Editing a nanobody against an ENL-like protein

The target is protein ENL-like isoform X1 from Dendropsophus ebraccatus.

Target sequence: MHVLWLKAIQRVWWPLLSQVRPMWLLVATKYLLKITRRTTVEITLEVGHQAQLRKKPTSDGDTHNFTVFVRGPEQCDIEHFVEKVVFKLPDGYPKPKRVCREPPYKVEECACDDFILPIEVYFRNKEEPKKACFTYNLFLSIEGNPQVDNLRCEKLKFNNPTTEFRSKLLKAGGVISEP

Starting nanobody, numbered sequentially along the chain: QVQLVESGGGLVQAGGSLRLSCAVSGRTSSIRFMGWFRQAPGKEREFVATILVRSDITLYADSVKGRFTISRDTAKNMVFLQMNSLKIEDTALYYCAVATKPSIRSPFSPSRYDYWGQGTQVTVSS

Folding the sequences together gives this model.
Amino acid sequence: MHVLWLKAIQRVWWPLLSQVRPMWLLVATKYLLKITRRTTVEITLEVGHQAQLRKKPTSDGDTHNFTVFVRGPEQCDIEHFVEKVVFKLPDGYPKPKRVCREPPYKVEECACDDFILPIEVYFRNKEEPKKACFTYNLFLSIEGNPQVDNLRCEKLKFNNPTTEFRSKLLKAGGVISEP
Amino acid sequence: QVQLVESGGGLVQAGGSLRLSCAVSGRTSSIRFMGWFRQAPGKEREFVATILVRSDITLYADSVKGRFTISRDTAKNMVFLQMNSLKIEDTALYYCAVATKPSIRSPFSPSRYDYWGQGTQVTVSS
Repeated sequence: MHVLWLKAIQRVWWPLLSQVRPMWLLVATKYLLKITRRTTVEITLEVGHQAQLRKKPTSDGDTHNFTVFVRGPEQCDIEHFVEKVVFKLPDGYPKPKRVCREPPYKVEECACDDFILPIEVYFRNKEEPKKACFTYNLFLSIEGNPQVDNLRCEKLKFNNPTTEFRSKLLKAGGVISEP
Repeated sequence: QVQLVESGGGLVQAGGSLRLSCAVSGRTSSIRFMGWFRQAPGKEREFVATILVRSDITLYADSVKGRFTISRDTAKNMVFLQMNSLKIEDTALYYCAVATKPSIRSPFSPSRYDYWGQGTQVTVSS
């Protein structure tokens, strides 16, 4: 994208820009930067959990261990654009607001029932959006199976990101989509 | 909006067996736990056994493990407590209870359960 912008300036705009006053050069440069920002970057988050039946329940009657997580797809490193992930556990857990500032973005706990888990993913972004919010259904069993593996893919679209944030998205494995 | 009706209590000699039944009606699709508690005179309500409906896992108090079996009939919305090798200390009023709301509160705690039956008396004689 940056290379195409520079080529357009050299081929189409450079002869005109050399003739303008300094103020018009600033205006024209701002306009060209806005044009080169007309991109959409898509990136996928994987939000999921595992739950396993314990051999013995805890003293409080929790029957399962679980791990809930946010990660990138294979060969993706979301740390480039993710500042932190917040897992908002129910109030009965100690320190129910669980913050992960670096991978792995996960929580490991015990439970005896299903619950809804709000998850917030904060971006390294100077503009909006600053975060994505998900409502995750954490369930302990399907059809009586003692082990659950569940994965939900969340596609994020960032329209016209700053040059800095776009670089972070692309490093994380984001893909430029056609306008 | 769940109703519970227990039956099957009575007088039995030590070492005997009884089977308690609980008919569950109303908005049964919301039920998460179905369990049994008991209360002896002058004592607090005590956990006996429960079924976690979605995972079909059964939990028992240590005092009844190996002697009591909780089960259910999903088609008839019934929960049962088979009580074998009964002891004098098993004498109590037995309650059926269900939990209908999502919570992380312990299945061993009476406060986890929001609907209760009237109770059925079990008396074990020497």

Every structure and binding outcome here is a computed prediction rather than a measurement.

Problem: The binder's Phe33, in CDR1, rests against target Cys112 and Asp113. Is F33A predicted to undermine the starting design?

Solution: No, it keeps pace. Ala33 makes no lasting contact, but binder Arg32 gains a salt bridge to target Asp114, which may compensate. The starting design remains the current lead.

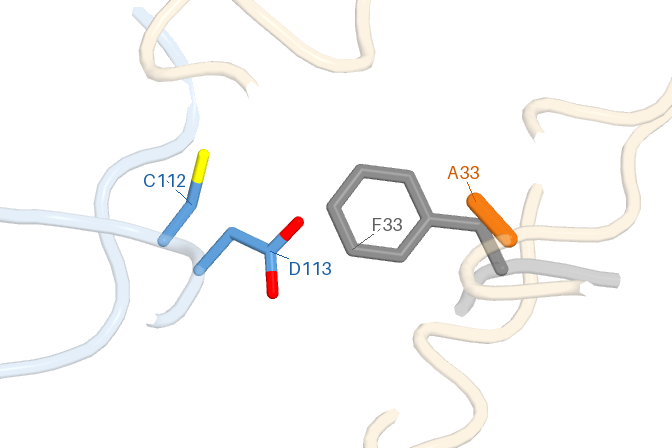
F33A beside target Cys112 and Asp113, with the old side chain gray, the new one orange and target residues blue. These views use one predicted model apiece and draw its polar contacts as dashes; the text counts only contacts that most of the models share.

Problem: The binder's Pro107, in CDR3, lies against target Gly61 and Cys112. Is the P107D mutant predicted to be a poorer binder than the current lead?

Solution: Yes, far poorer. No reliable binding arrangement emerges, possibly because the new negative charge is repelled by nearby target Asp60.

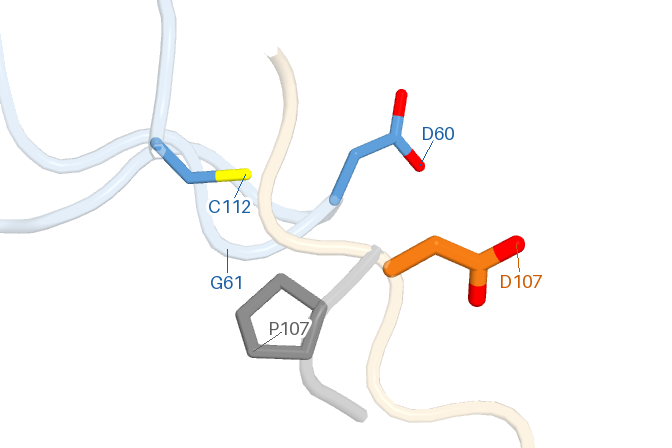
P107D laid onto the earlier design's pose, with target Asp60, Gly61 and Cys112.

Problem: The binder's Leu59, in CDR2, touches target Pro57 and Thr63. Does L59F tend to improve or spoil predicted binding?

Solution: It spoils it badly. The mutant cannot be placed on the target with confidence, suggesting that a ring does not fit where leucine does.

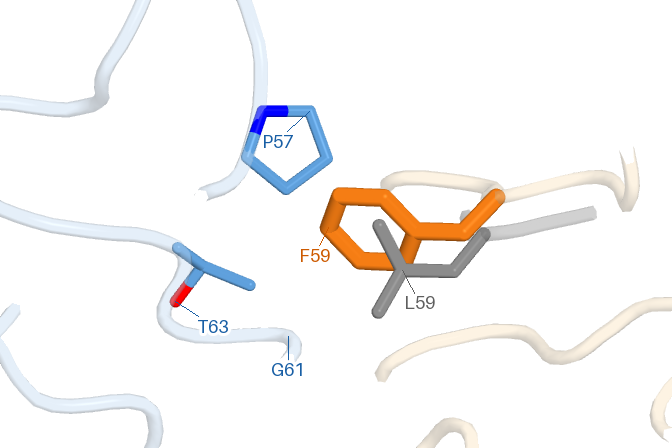
L59F with target Pro57, Gly61 and Thr63.

Problem: The binder's Leu52, in CDR2, contacts target Thr63. Does L52F reduce predicted affinity?

Solution: Yes, it reduces it. Phe52 reaches both Thr63 and Cys112, and binder Arg32 and Leu59 gain contact with target Asp113 and Gly61, respectively. However, binder Phe33 loses Cys112 and Asp113, and Leu59 loses Thr63. The ring probably crowds its neighbors.

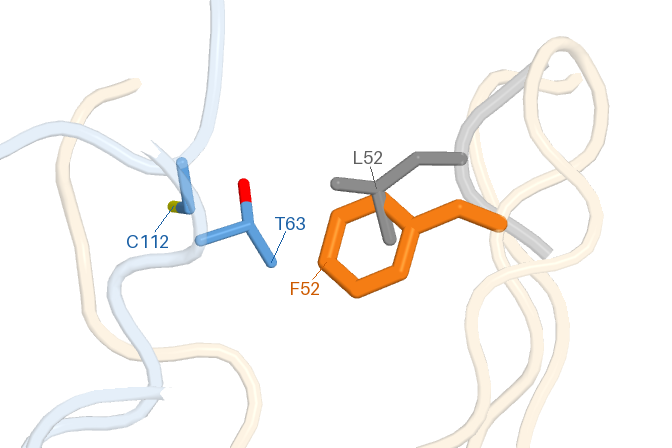
L52F with target Thr63 and Cys112.

Problem: The binder's Pro107 sits against target Gly61 and Cys112. What is the predicted verdict on P107Y?

Solution: Neutral, so proline stays. Tyr107 covers target Pro57, Gly61 and Thr63, while binder Leu59 loses Pro57 and Thr63. A large uncharged residue seems tolerable here, but largely takes over a neighbor's contacts.

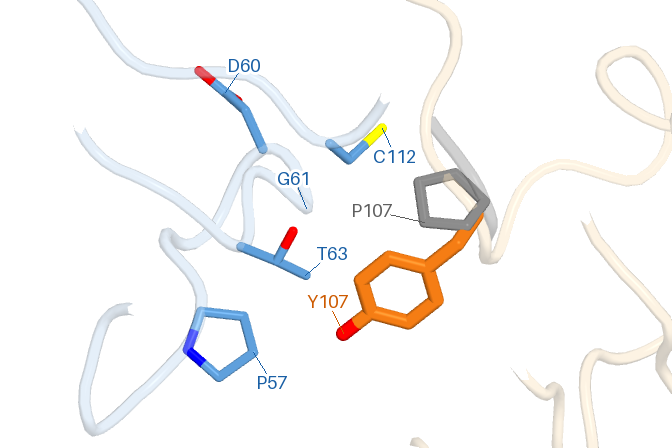
P107Y with target Pro57, Asp60, Gly61, Thr63 and Cys112.

Problem: The binder's Arg112, in CDR3, forms a salt bridge with target Asp113. Indicate whether R112F raises, lowers or preserves predicted binding.

Solution: It lowers it sharply. Phe112 touches target Cys112 but cannot pair with a charge, and binder Leu52 and Ile57 both lose target Thr63. The salt bridge may help hold the whole nanobody in position.

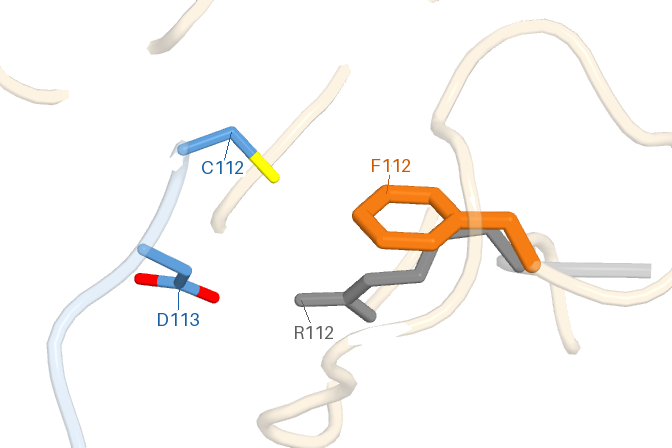
R112F with target Cys112 and Asp113.

Problem: The binder's Phe108, in CDR3, lies along target Asp60 and Gly61. Is F108Y expected to undermine what the current lead does well?

Solution: No, it builds on it and becomes the current lead. Tyr108 keeps both contacts and adds target Ser59. A ring with a polar tip plausibly suits this polar loop.

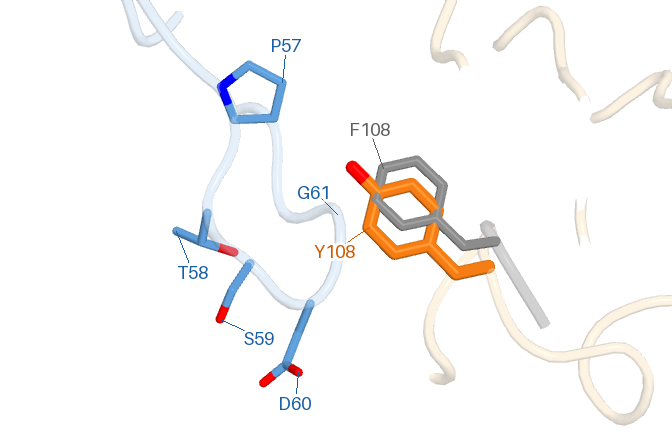
F108Y with the target loop from Pro57 to Gly61.

Problem: In the current lead, binder Ile104 of CDR3 touches target Pro90, Gly92, Tyr93 and Phe115. Is the I104V mutant predicted to bind more poorly?

Solution: No, it is equivalent, and is not kept. Val104 gives up only Phe115, while binder Leu52 picks up target Cys112. Isoleucine's extra carbon apparently contributes little.

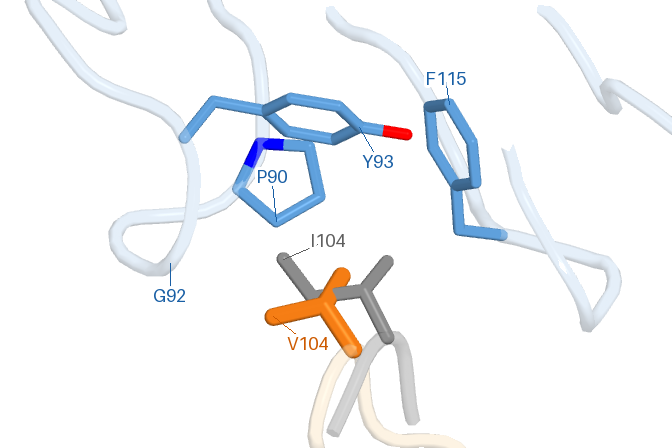
I104V with target Pro90, Gly92, Tyr93 and Phe115.

Problem: The binder's Arg105, in CDR3, only grazes target Cys112. Does R105S tend to improve or spoil modelled binding?

Solution: It seems to do neither, so arginine stays. Ser105 is just as peripheral, suggesting that the side chain does little in this loop conformation.

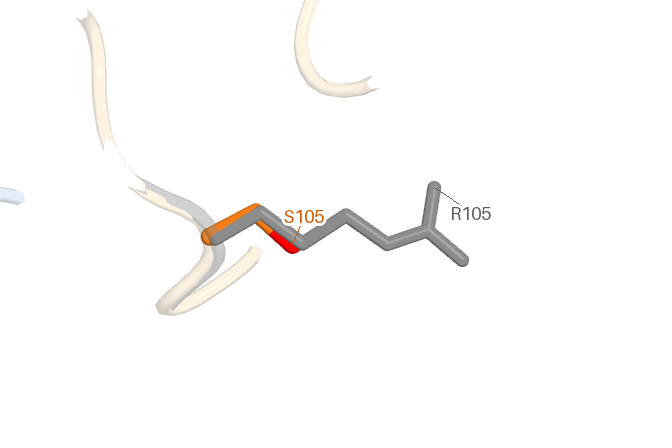
R105S, with no target residue near enough to be drawn.

Problem: The binder's Ser55, in CDR2, brushes target His64 and Ser141. Does S55I reduce computed affinity?

Solution: No, it leaves it as is, and serine stays. Ile55 meets both residues more fully, but nonpolar bulk probably earns little against these polar partners.

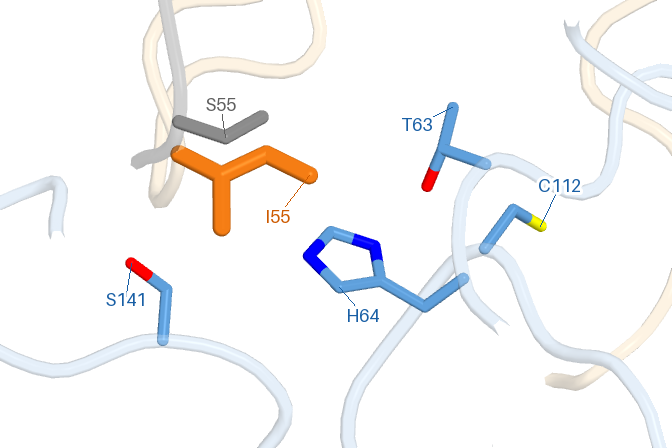
S55I with target Thr63, His64, Cys112 and Ser141.

Problem: The binder's Ser106, in CDR3, hydrogen-bonds to the backbone of target Asp60. What is the predicted verdict on S106G?

Solution: Neutral, and the current lead stands. Gly106 only skims target Asp60 and Cys112, so the hydrogen bond appears dispensable.

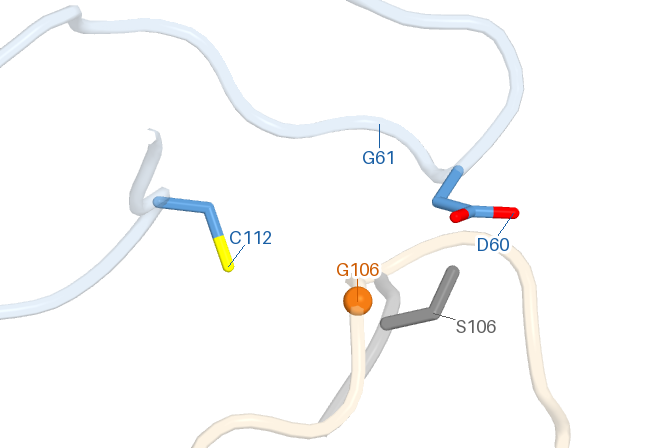
S106G with target Asp60, Gly61 and Cys112.

Problem: The binder's Ile104 rests on target Pro90, Gly92, Tyr93 and Phe115. Indicate whether I104G raises, lowers or preserves predicted binding.

Solution: It raises it, giving a new current lead, F108Y+I104G. Gly104 forms main-chain hydrogen bonds with the backbone of target Cys112 and Asp113. Binder Arg105 now makes a salt bridge to target Asp60 and touches Asp62. In CDR2, binder Leu59 trades target Thr63 for Gly61, Leu52 loses Thr63, and Ile57 loses target Leu53. Removing the side chain, which valine only trims, probably lets CDR3 settle into a new shape.

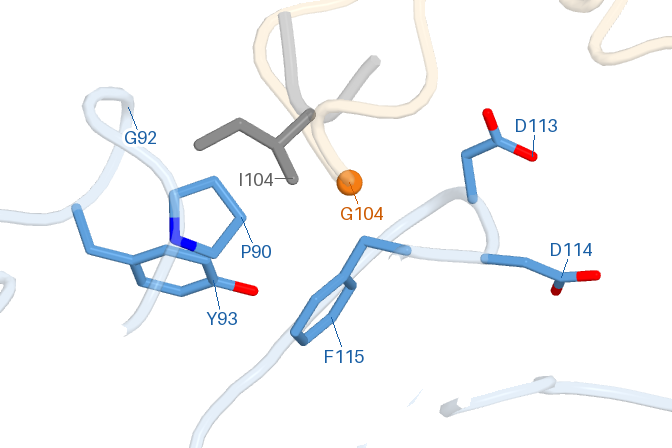
I104G with target Pro90, Gly92, Tyr93, Asp113, Asp114 and Phe115.

Problem: The binder's Tyr108 lies on target Asp60 and Gly61. Is Y108R predicted to undermine the current lead?

Solution: Yes, severely. Arg108 touches Asp60 and hydrogen-bonds to the backbone of target Ser59, but loses Gly61 and forms no salt bridge. A flat ring seems to matter more here than a complementary charge.

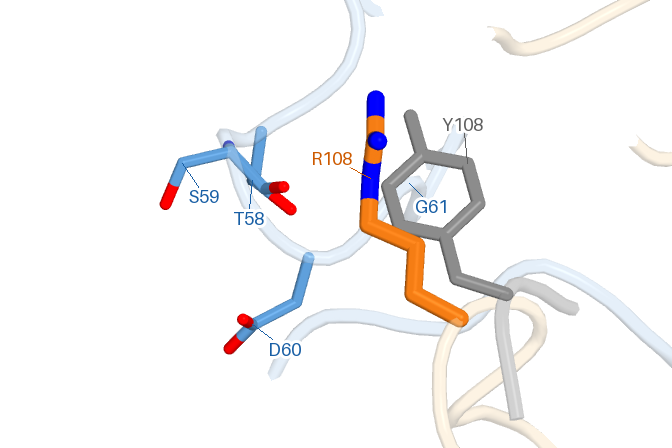
Y108R with target Thr58, Ser59, Asp60 and Gly61.

Problem: The binder's Leu59 now contacts target Pro57 and Gly61. Is the L59M mutant expected to be a poorer binder?

Solution: Yes, much poorer. Met59 keeps both contacts and adds target Thr63, while binder Arg105 loses its packing against target Asp62 and Gly92. The local contacts do not explain the drop, though the longer side chain may shift CDR3.

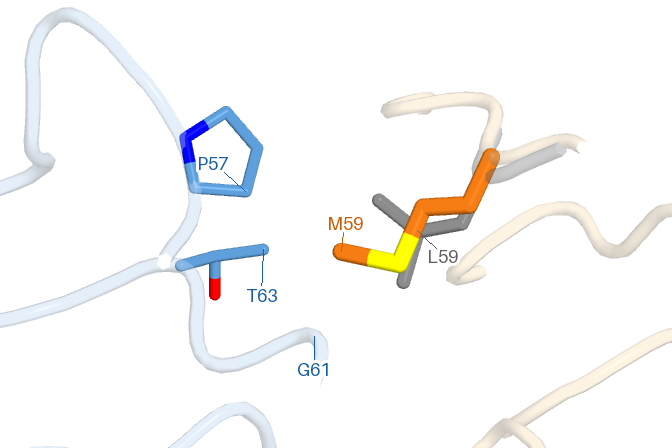
L59M with target Pro57, Gly61 and Thr63.

Problem: With binder Leu59 still against target Pro57 and Gly61, does L59Y tend to improve or spoil predicted binding?

Solution: It spoils it badly, leaving no trustworthy model of the complex. Together with phenylalanine and methionine, this suggests a site suited to leucine's compact, branched shape.

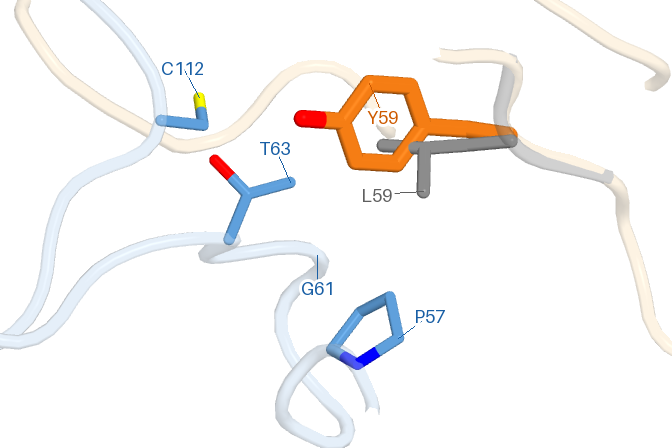
L59Y laid onto the earlier design's pose, with target Pro57, Gly61, Thr63 and Cys112.

Problem: The binder's Ser103, in CDR3, just reaches target Pro90. Does S103L reduce predicted affinity?

Solution: No, it raises it, and the edit joins the current lead. Leu103 settles against Pro90, whose nonpolar ring probably suits a hydrophobic partner.

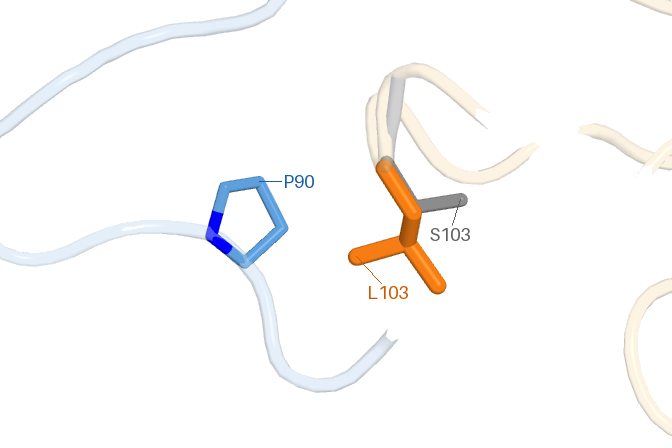
S103L with target Pro90.

Problem: In the current lead, binder Ser55 makes no lasting contact with the target. What is the predicted verdict on S55T?

Solution: Neutral, so serine stays. Thr55 touches target His64, but as with isoleucine, extra contact here seems to add little.

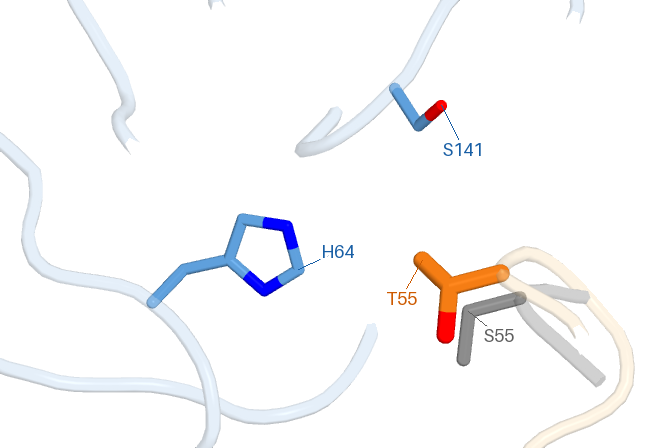
S55T with target His64 and Ser141.

The best design overall is F108Y+I104G+S103L. It is predicted to bind far better than the start, with a confidently modelled interface.

Final sequence: QVQLVESGGGLVQAGGSLRLSCAVSGRTSSIRFMGWFRQAPGKEREFVATILVRSDITLYADSVKGRFTISRDTAKNMVFLQMNSLKIEDTALYYCAVATKPLGRSPYSPSRYDYWGQGTQVTVSS

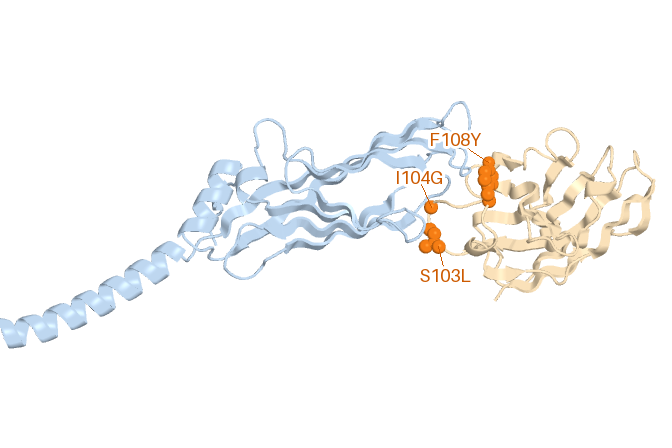
The final complex, with the target pale blue, the binder pale orange and side chains that differ from the start as orange spheres.

The predictions favor a binder that meets this target's acidic loops with well-placed arginines. Binder Arg32 and Arg54 pair with target Asp113 and Asp114, respectively, and Arg105 pairs with Asp60 and Asp62 once glycine occupies binder position 104. Binder Arg112 is also worth keeping, although its early salt bridge is not among the final contacts.

In CDR3, the models favor leucine at 103 against target Pro90, glycine at 104 for backbone bonding to target Cys112 and Asp113, and tyrosine at 108 over target Asp60 and Gly61. In CDR2, they favor leucine at both 52 and 59, facing target Cys112 and the Pro57 to Gly61 loop. Binder positions 33, 55 and 106 tolerate the edits tried. The predictions argue against a ring at binder 52, 59 or 112, methionine at 59, aspartate at 107 and arginine at 108.